# Nanobody design against a Streptomyces DUF5133 protein

The nanobody covered a mostly helical surface on a DUF5133 domain-containing protein from Streptomyces. This surface combined charged, aromatic and small nonpolar side chains, and it continued into an adjoining loop. All structures and effects described here were computed, and none was confirmed by experiment.

Target sequence: MLPDPHTLRHHLAHFRDLRRRTLTAPHDPALRARYEDAGYTLCVLLGHRAVHRALTAAEQLVSAHRPGGPPQLAGPEAGT

Starting nanobody: QVQLVESGGGLVQAGGSLRLSCAASGITSDIAISAWYRQDPGKQRALVARIKSDGSTNYDDSVKGRFTISRDNAKNTVHLQMNSLKPEDTAVYYCNAWEGEEMELYWGQGTQVTVSS

Folding the sequences together gives this model.
């Protein structure tokens, strides 16, 4: 059973923020622990073993349900 | 490759106790997070108890004071002591383990706990 889109978007944003901050401060153990917790949470929510697969699945689900996001090209808009 | 094997499930009368065990093999780095989840039919798996490598724990409110999670780092084993069992505790219980360096989550196959009234 997949998580609701609002919950998923929250956890995805949280993971992305911690990944970004960890890149800026790679030797901060408290930040690393929070990053690991966020990765664990995504894996549990999405049912994937590896965080990179959970992340890809989360991004695809969020993109499919995001109102006003970048359009997915299905083909050029036909002008009449 | 990591394998988790649960044991200790079964049938018990209300008010009784069970001790679940989850043994990990094939570990290549430290396990940073271990947890027990339960699954009711037609529902998502729900956290029951979690323990981190620093010893900190998190419990679902419904089991606080009755269940205790613990880990034996020397044996890579996590336990769930389940006391004062109620019929509502009946579920399939799963353990999981997170290898922090690998950033990978592993699940066991589950063990049935049935609490009769």
């Amino acid at each position: 059973m997949l998580p609701d889109p609002h919950t998923l978007r929250h956890h995805l944003a949280h993971f992305r923020d911690l990944r970004r901050r960890t890149l800026t401060a790679p030797h901060d153990p408290a930040l690393r622990a929070r990053y690991e917790d966020a990765g664990y949470t995504l894996c549990v929510l999405l049912g994937h073993r590896a965080v990179h697969r959970a992340l890809t699945a989360a991004e695809q689900l969020v993109s499919a349900h995001r109102p006003g996001g970048p359009p997915q090209l299905a083909g050029p808009e036909a002008g009449t | 490759q990591v394998q988790l094997v649960e044991s200790g499930g079964g049938l018990v009368q209300a008010g009784g106790s069970l001790r679940l065990s989850c043994a990990a093999s094939g570990i290549t780095s430290d396990i940073a997070i271990s947890a027990w989840y339960r699954q009711d039919p037609g529902k998502q798996r729900a956290l029951v108890a979690r323990i981190k490598s620093d010893g900190s724990t998190n419990y679902d409110d419904s089991v606080k004071g009755r269940f205790t999670i613990s880990r034996d780092n020397a044996k890579n084993t996590v336990h769930l002591q389940m006391n004062s069992l109620k019929p509502e505790d009946t579920a399939v219980y799963y353990c999981n383990a997170w290898e922090g360096e690998e950033m990978e989550l592993y699940w066991g196959q589950g063990t049935q706990v049935t609490v009769s009234s």

Residues are numbered sequentially along each chain, without an antibody numbering scheme. In the starting model, the target's Tyr40 lay against the binder's Ile33, Tyr37, Arg50, Asn96, Trp98 and Leu105, while CDR3 made backbone hydrogen bonds to the target's Arg49 and Val51. Every substitution below was in the binder, and each candidate was built from and compared with the incumbent, the best design up to that point.

## 1. Asn96→Trp

Asn96→Trp, in CDR3, came out far behind the starting design in the prediction. The asparagine had both touched and hydrogen-bonded to the target's Tyr40, and with tryptophan the model found no reliable binding arrangement. A bulky indole probably could not reproduce that close polar fit.

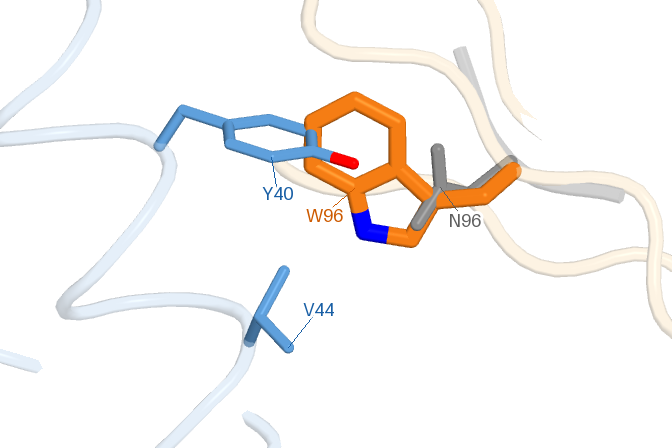
Asn96→Trp, overlaid on the earlier design's pose near the target's Tyr40 and Val44, with the old side chain gray, the new one orange and target residues blue. The close-ups each come from a single predicted structure, whose polar contacts are dashed; the text counts only contacts that most of the models share.

## 2. Gly100→Ser

Gly100→Ser, also in CDR3, was predicted to be advantageous. Serine kept glycine's backbone hydrogen bond to the target's Arg32 and added one to the target's Glu36, which the binder's Trp98 now also rested against. A small hydroxyl is a good donor to a carboxylate, which plausibly explains the gain. This candidate became the incumbent.

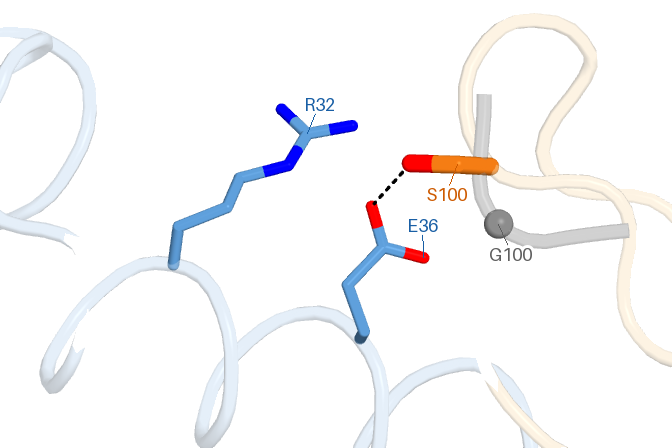
Gly100→Ser beside the target's Arg32 and Glu36.

## 3. Ile33→Leu and Lys52→Thr

Ile33→Leu in CDR1 with Lys52→Thr in CDR2 came out behind in the prediction. Leucine still touched the target's Tyr40, but the short, neutral threonine lost lysine's salt bridge to the target's Asp37. The binder's Arg50 also left Tyr40, and its Ser100 lost the backbone bond to the target's Arg32. Either substitution could have been responsible, and neither was kept.

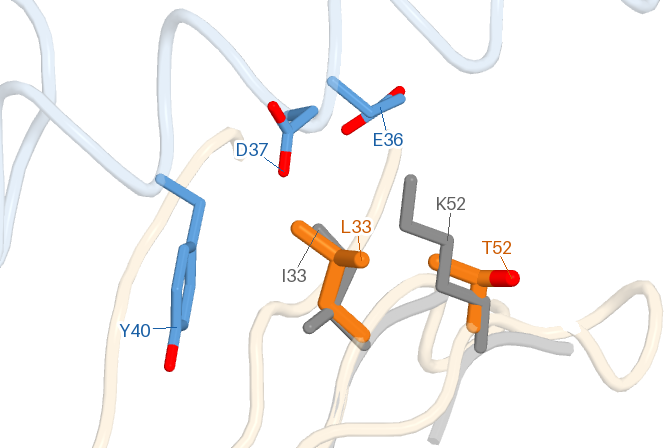
Ile33→Leu and Lys52→Thr with the target's Glu36, Asp37 and Tyr40.

## 4. Ile33→Ala, Ala35→Met and Leu105→Phe

The model rated Ile33→Ala and Ala35→Met in CDR1, combined with Leu105→Phe in CDR3, as severely damaging. Ala33 no longer reached the target's Tyr40, and Met35 only grazed it, as alanine had. Phe105 retained leucine's contacts and added packing against the target's Arg49. Elsewhere, the binder's Tyr37 lost its hydrogen bond to Tyr40 and its contact with the target's Val44, and a salt bridge between the binder's Arg50 and the target's Asp37 disappeared. Together the changes may have unsettled the fit around Tyr40.

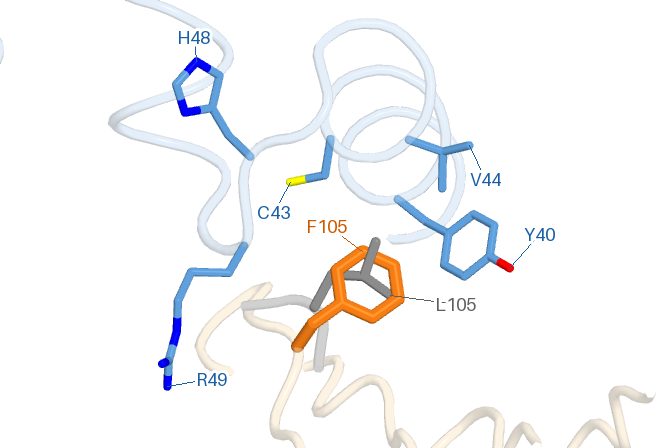
Leu105→Phe among the target's Tyr40, Cys43, Val44, His48 and Arg49.

## 5. Ala32→Lys

Ala32→Lys, in CDR1, was predicted to be tolerated, with no real gain. Like alanine, lysine only brushed the target's Glu36, so its charge found no steady partner. The binder's Arg50 lost its salt bridge to the target's Asp37, and its Ser100 lost the backbone bond to the target's Arg32, at no evident net cost. The incumbent stayed.

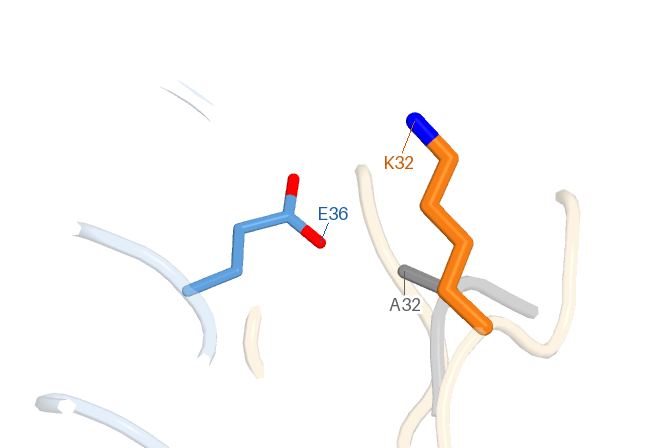
Ala32→Lys near the target's Glu36.

## 6. Ile33→Arg, Ser100→Thr and Leu105→Gln

Ile33→Arg, Ser100→Thr and Leu105→Gln together fell far behind in the prediction. The complex was too uncertain for new contacts to be read. Two nonpolar side chains that had lain on the target's Tyr40 became polar, a likely liability, while the effect of threonine's extra methyl could not be separated out.

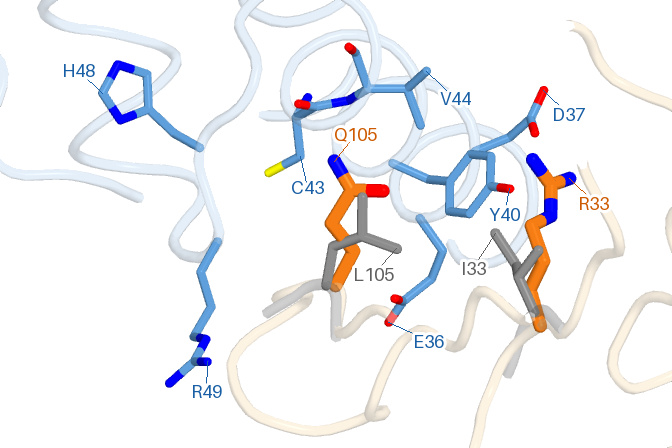
Leu105→Gln and Ile33→Arg, overlaid on the earlier design's pose, with the target's Glu36, Asp37, Tyr40, Cys43, Val44 and Arg49.

## 7. Ala35→Ser, Trp98→Phe and Leu105→Pro

Ala35→Ser, Trp98→Phe and Leu105→Pro were predicted to be highly damaging as a set, and gave no dependable docking. Trp98 had hydrogen-bonded to the target's Glu36 and covered its Gly39, Tyr40, Cys43 and Val51. Leu105 had a backbone hydrogen bond with the target's Arg49. Proline has no amide hydrogen and restricts the backbone, making it a plausible cause, though it was not tested alone.

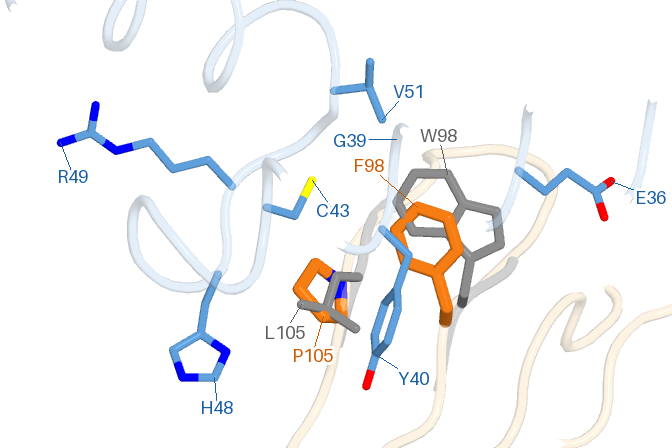
Trp98→Phe and Leu105→Pro with the target's Glu36, Gly39, Tyr40, Cys43, Arg49 and Val51.

## 8. Leu105→Lys

On its own, Leu105→Lys came out far behind in the prediction. Leucine had nestled against the target's Tyr40, Cys43 and Val44, whereas with lysine the model could not place the nanobody with confidence. That largely nonpolar patch probably suited a compact hydrocarbon much better than a charged amine, especially with the target's positive Arg49 nearby.

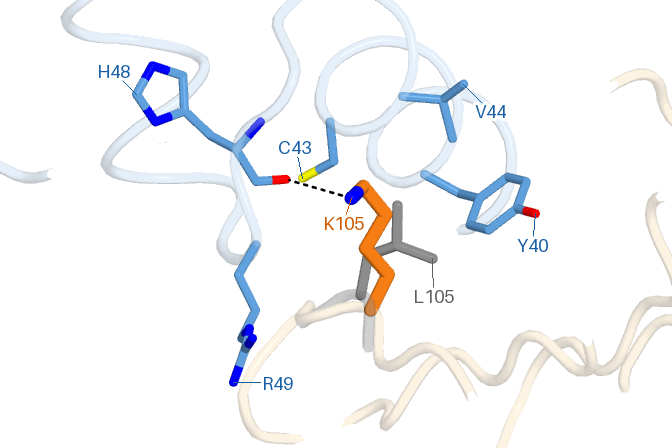
Leu105→Lys facing the target's Tyr40, Cys43, Val44, His48 and Arg49.

## 9. Ile33→Trp, Lys52→Tyr and Leu105→Ser

A large predicted loss followed Ile33→Trp, Lys52→Tyr and Leu105→Ser. No trustworthy pose emerged. The set added bulk beside the target's Tyr40, removed the charge paired with its Asp37 and put a small polar group over its nonpolar patch. Any of these could have contributed.

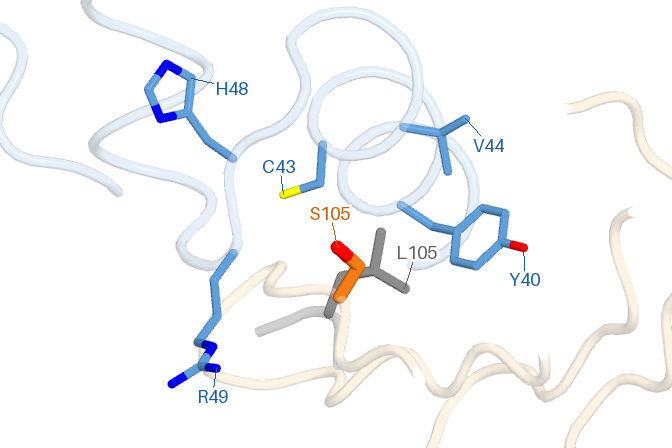
Leu105→Ser, overlaid on the earlier design's pose, with the target's Tyr40, Cys43, Val44, His48 and Arg49.

## 10. Ala32→Tyr and Tyr106→Asp

Ala32→Tyr with the CDR3 substitution Tyr106→Asp came out level with the incumbent in the prediction. Tyr32 spread over the target's Ala33, Glu36 and Asp37 and hydrogen-bonded to Asp37. Asp106 replaced packing against the target's Arg49 with a salt bridge to it. However, the binder's Trp98 stopped packing against Glu36, and its Ser100 lost the backbone bond to the target's Arg32. Gains and losses may have cancelled, and the pair was not carried forward.

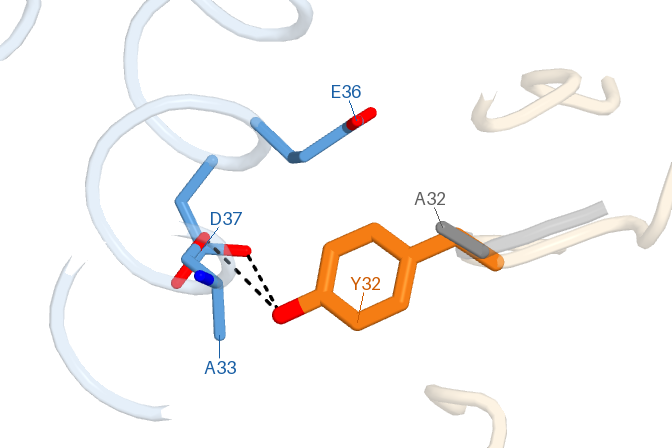
Ala32→Tyr beside the target's Ala33, Glu36 and Asp37.

## 11. Ile33→Trp and Ala35→Leu

Ile33→Trp with Ala35→Leu was predicted to be very damaging. Ile33 had rested on the target's Tyr40, with Ala35 at the ring's margin. After both were enlarged, the nanobody's placement became uncertain, possibly because too little room remained for that ring.

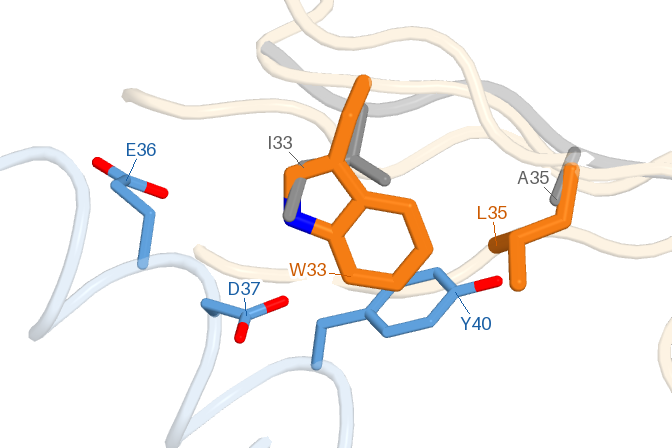
Ile33→Trp and Ala35→Leu, overlaid on the earlier design's pose, with the target's Glu36, Asp37 and Tyr40.

## 12. Ile33→Val

Ile33→Val put the candidate far behind in the prediction. Valine is only one carbon smaller and still lay against the target's Tyr40, so the contacts did not explain the size of the drop. Even a conservative change at this position was costly in the model.

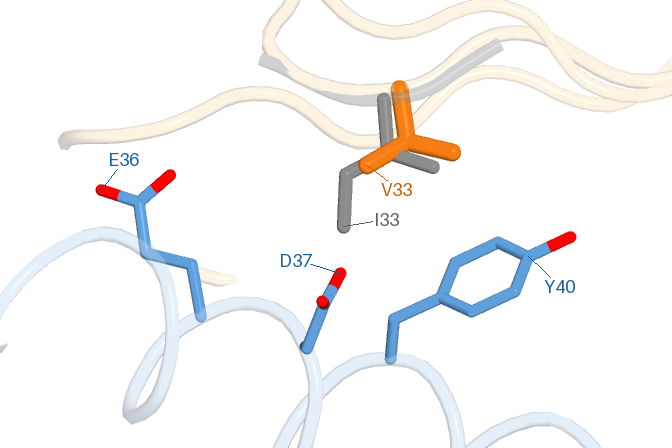
Ile33→Val near the target's Glu36, Asp37 and Tyr40.

## 13. Met103→Ile

The prediction marked Met103→Ile, in CDR3, as strongly damaging. Methionine had packed against the target's Tyr35 and Val51 and paired with the Val51 backbone, while isoleucine yielded no convincing complex. Both are hydrophobic, so shape may have been decisive: methionine is long and flexible, and isoleucine branches next to the backbone.

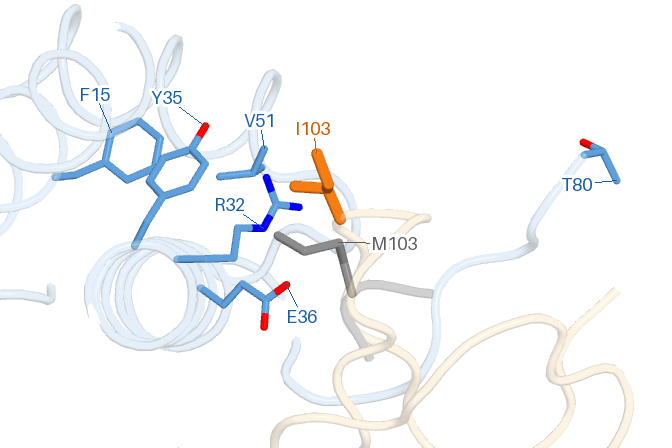
Met103→Ile with the target's Phe15, Arg32, Tyr35, Glu36 and Val51.

## 14. Asn96→Val

Asn96→Val came out behind in the prediction. Valine made no lasting contact with the target, giving up both the hydrogen bond and the packing with its Tyr40. The salt bridge from the binder's Arg50 to the target's Asp37 also went. Taken with the tryptophan result, this suggested that the position called for a small side chain able to hydrogen-bond.

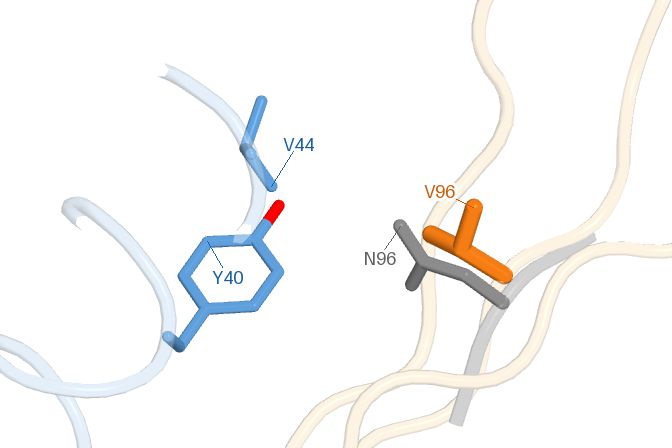
Asn96→Val near the target's Tyr40 and Val44.

## 15. Ala35→Arg and Leu105→Arg

Ala35→Arg and Leu105→Arg were jointly predicted to do heavy damage. The model could not settle on a pose. Both placed long, charged side chains where nonpolar ones had bordered the target's Tyr40. The result agreed with that for lysine at binder position 105, although Arg35 may have added to the harm.

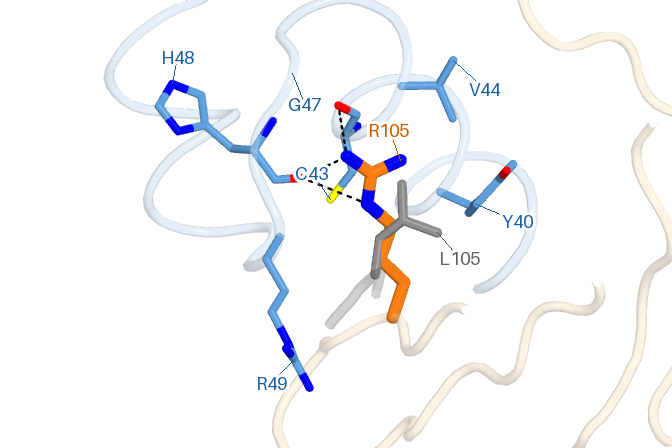
Leu105→Arg with the target's Tyr40, Cys43, Val44, Gly47, His48 and Arg49.

## 16. Ala32→Arg and Ser34→Thr

Ala32→Arg and Ser34→Thr, both in CDR1, came out ahead in the prediction. The binder's new Arg32 formed salt bridges with the target's Glu36 and Asp37, lay against its Ala33 and Glu36, and hydrogen-bonded to the Ala33 backbone. Meanwhile, the binder's Arg50 gave up its bridge to Asp37. Position 34 had no steady target contact before or after.

Arginine's broad guanidinium group may have engaged the acidic pair in a way lysine had not, but an indirect contribution from Thr34 could not be excluded. Both substitutions entered the new incumbent.

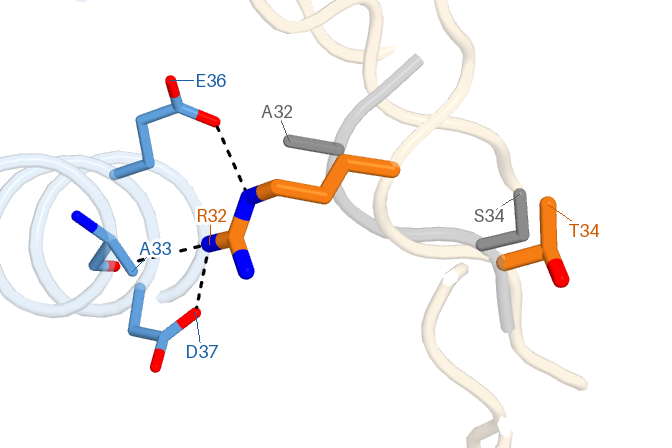
Ala32→Arg and Ser34→Thr with the target's Ala33, Glu36 and Asp37.

## 17. Ala35→Leu, Asn96→Asp and Glu104→Leu

With Ala35→Leu, Asn96→Asp and Glu104→Leu, the candidate trailed far behind in the prediction. Its binding geometry was unresolved. The set put extra bulk and a negative charge beside the target's Tyr40, and replaced a CDR3 glutamate that had touched the target's Arg49 and Ala50. Crowding or a buried charge could have been at fault, but no substitution was isolated.

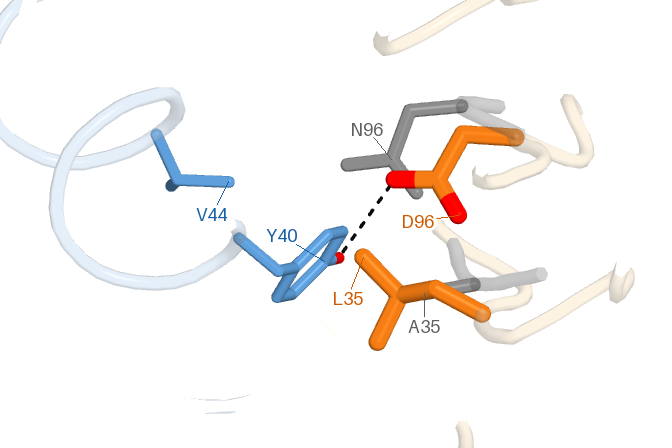
Asn96→Asp and Ala35→Leu near the target's Tyr40 and Val44.

## 18. Thr57→Ile, Trp98→Leu and Glu101→Lys

Thr57→Ile in CDR2, with Trp98→Leu and Glu101→Lys in CDR3, was predicted to be advantageous. Position 57 remained without steady contact, and position 101 still only skimmed the target's Arg32. Leu98 kept packing against the target's Glu36 and Tyr40, but lost tryptophan's hydrogen bond to Glu36 and its contact with the target's Gly39.

The binder's Ile33 gained contacts with the target's Glu36 and Asp37. The binder's Arg32 let go of the target's Ala33 and Asp37 and came close to the like-charged target Arg32. These mixed changes did not clearly explain the gain or single out a substitution. All three were carried forward.

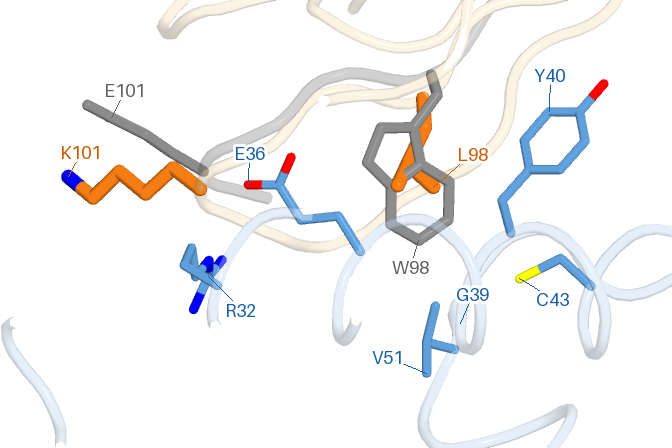
Trp98→Leu and Glu101→Lys with the target's Arg32, Glu36, Gly39, Tyr40, Cys43 and Val51.

## The resulting design

Candidate 18 was the best overall, with a confidently modelled interface and a prediction far ahead of the starting design. It carried Ala32→Arg, Ser34→Thr, Thr57→Ile, Trp98→Leu, Gly100→Ser and Glu101→Lys.

Final nanobody: QVQLVESGGGLVQAGGSLRLSCAASGITSDIRITAWYRQDPGKQRALVARIKSDGSINYDDSVKGRFTISRDNAKNTVHLQMNSLKPEDTAVYYCNALESKEMELYWGQGTQVTVSS

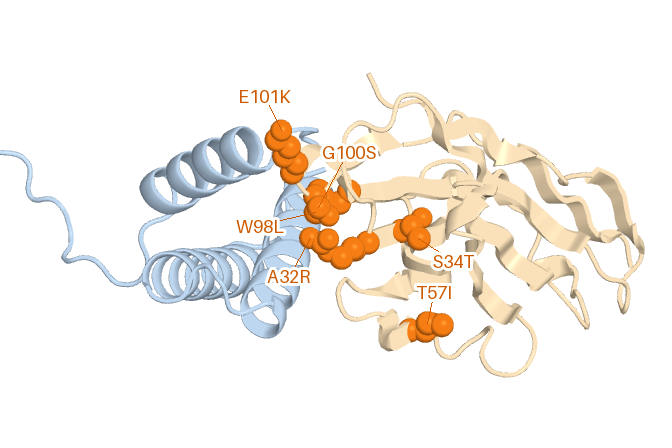
The whole final complex, with the target pale blue, the binder pale orange and side chains that differ from the start as orange spheres.

## What the target wants from a binder

The predictions favored a close fit around the target's Tyr40, with hydrogen bonds from the binder's Tyr37 and Asn96 and packing from its Ile33, Arg50, Leu98 and Leu105. In CDR3 they favored a compact hydrophobic Leu105 over the target's Cys43 and Val44, and a flexible Met103 against its Tyr35 and Val51. Those two binder residues also held the backbone pairing with the target's Arg49 and Val51.

Around the target's acidic Glu36 and Asp37, the predictions favored hydrogen-bond donors and a well-placed positive charge. In the final model, the binder's Ser100, Ser53 and Arg32 all engaged Glu36, while its Lys52 lay against Asp37. Only Ser100 showed its benefit as a single substitution. Position 98 could take leucine in place of tryptophan, at least with the accompanying changes.

The predictions disfavored lysine at binder position 105, valine at 33, isoleucine at 103, and tryptophan or valine at 96. Every candidate that altered Ile33, Ala35 or Leu105 came out behind, although Ala35 was only ever changed in combination. Added bulk or charge around the target's Tyr40 was generally a poor bet in the model, and new contacts alone did not guarantee a better prediction.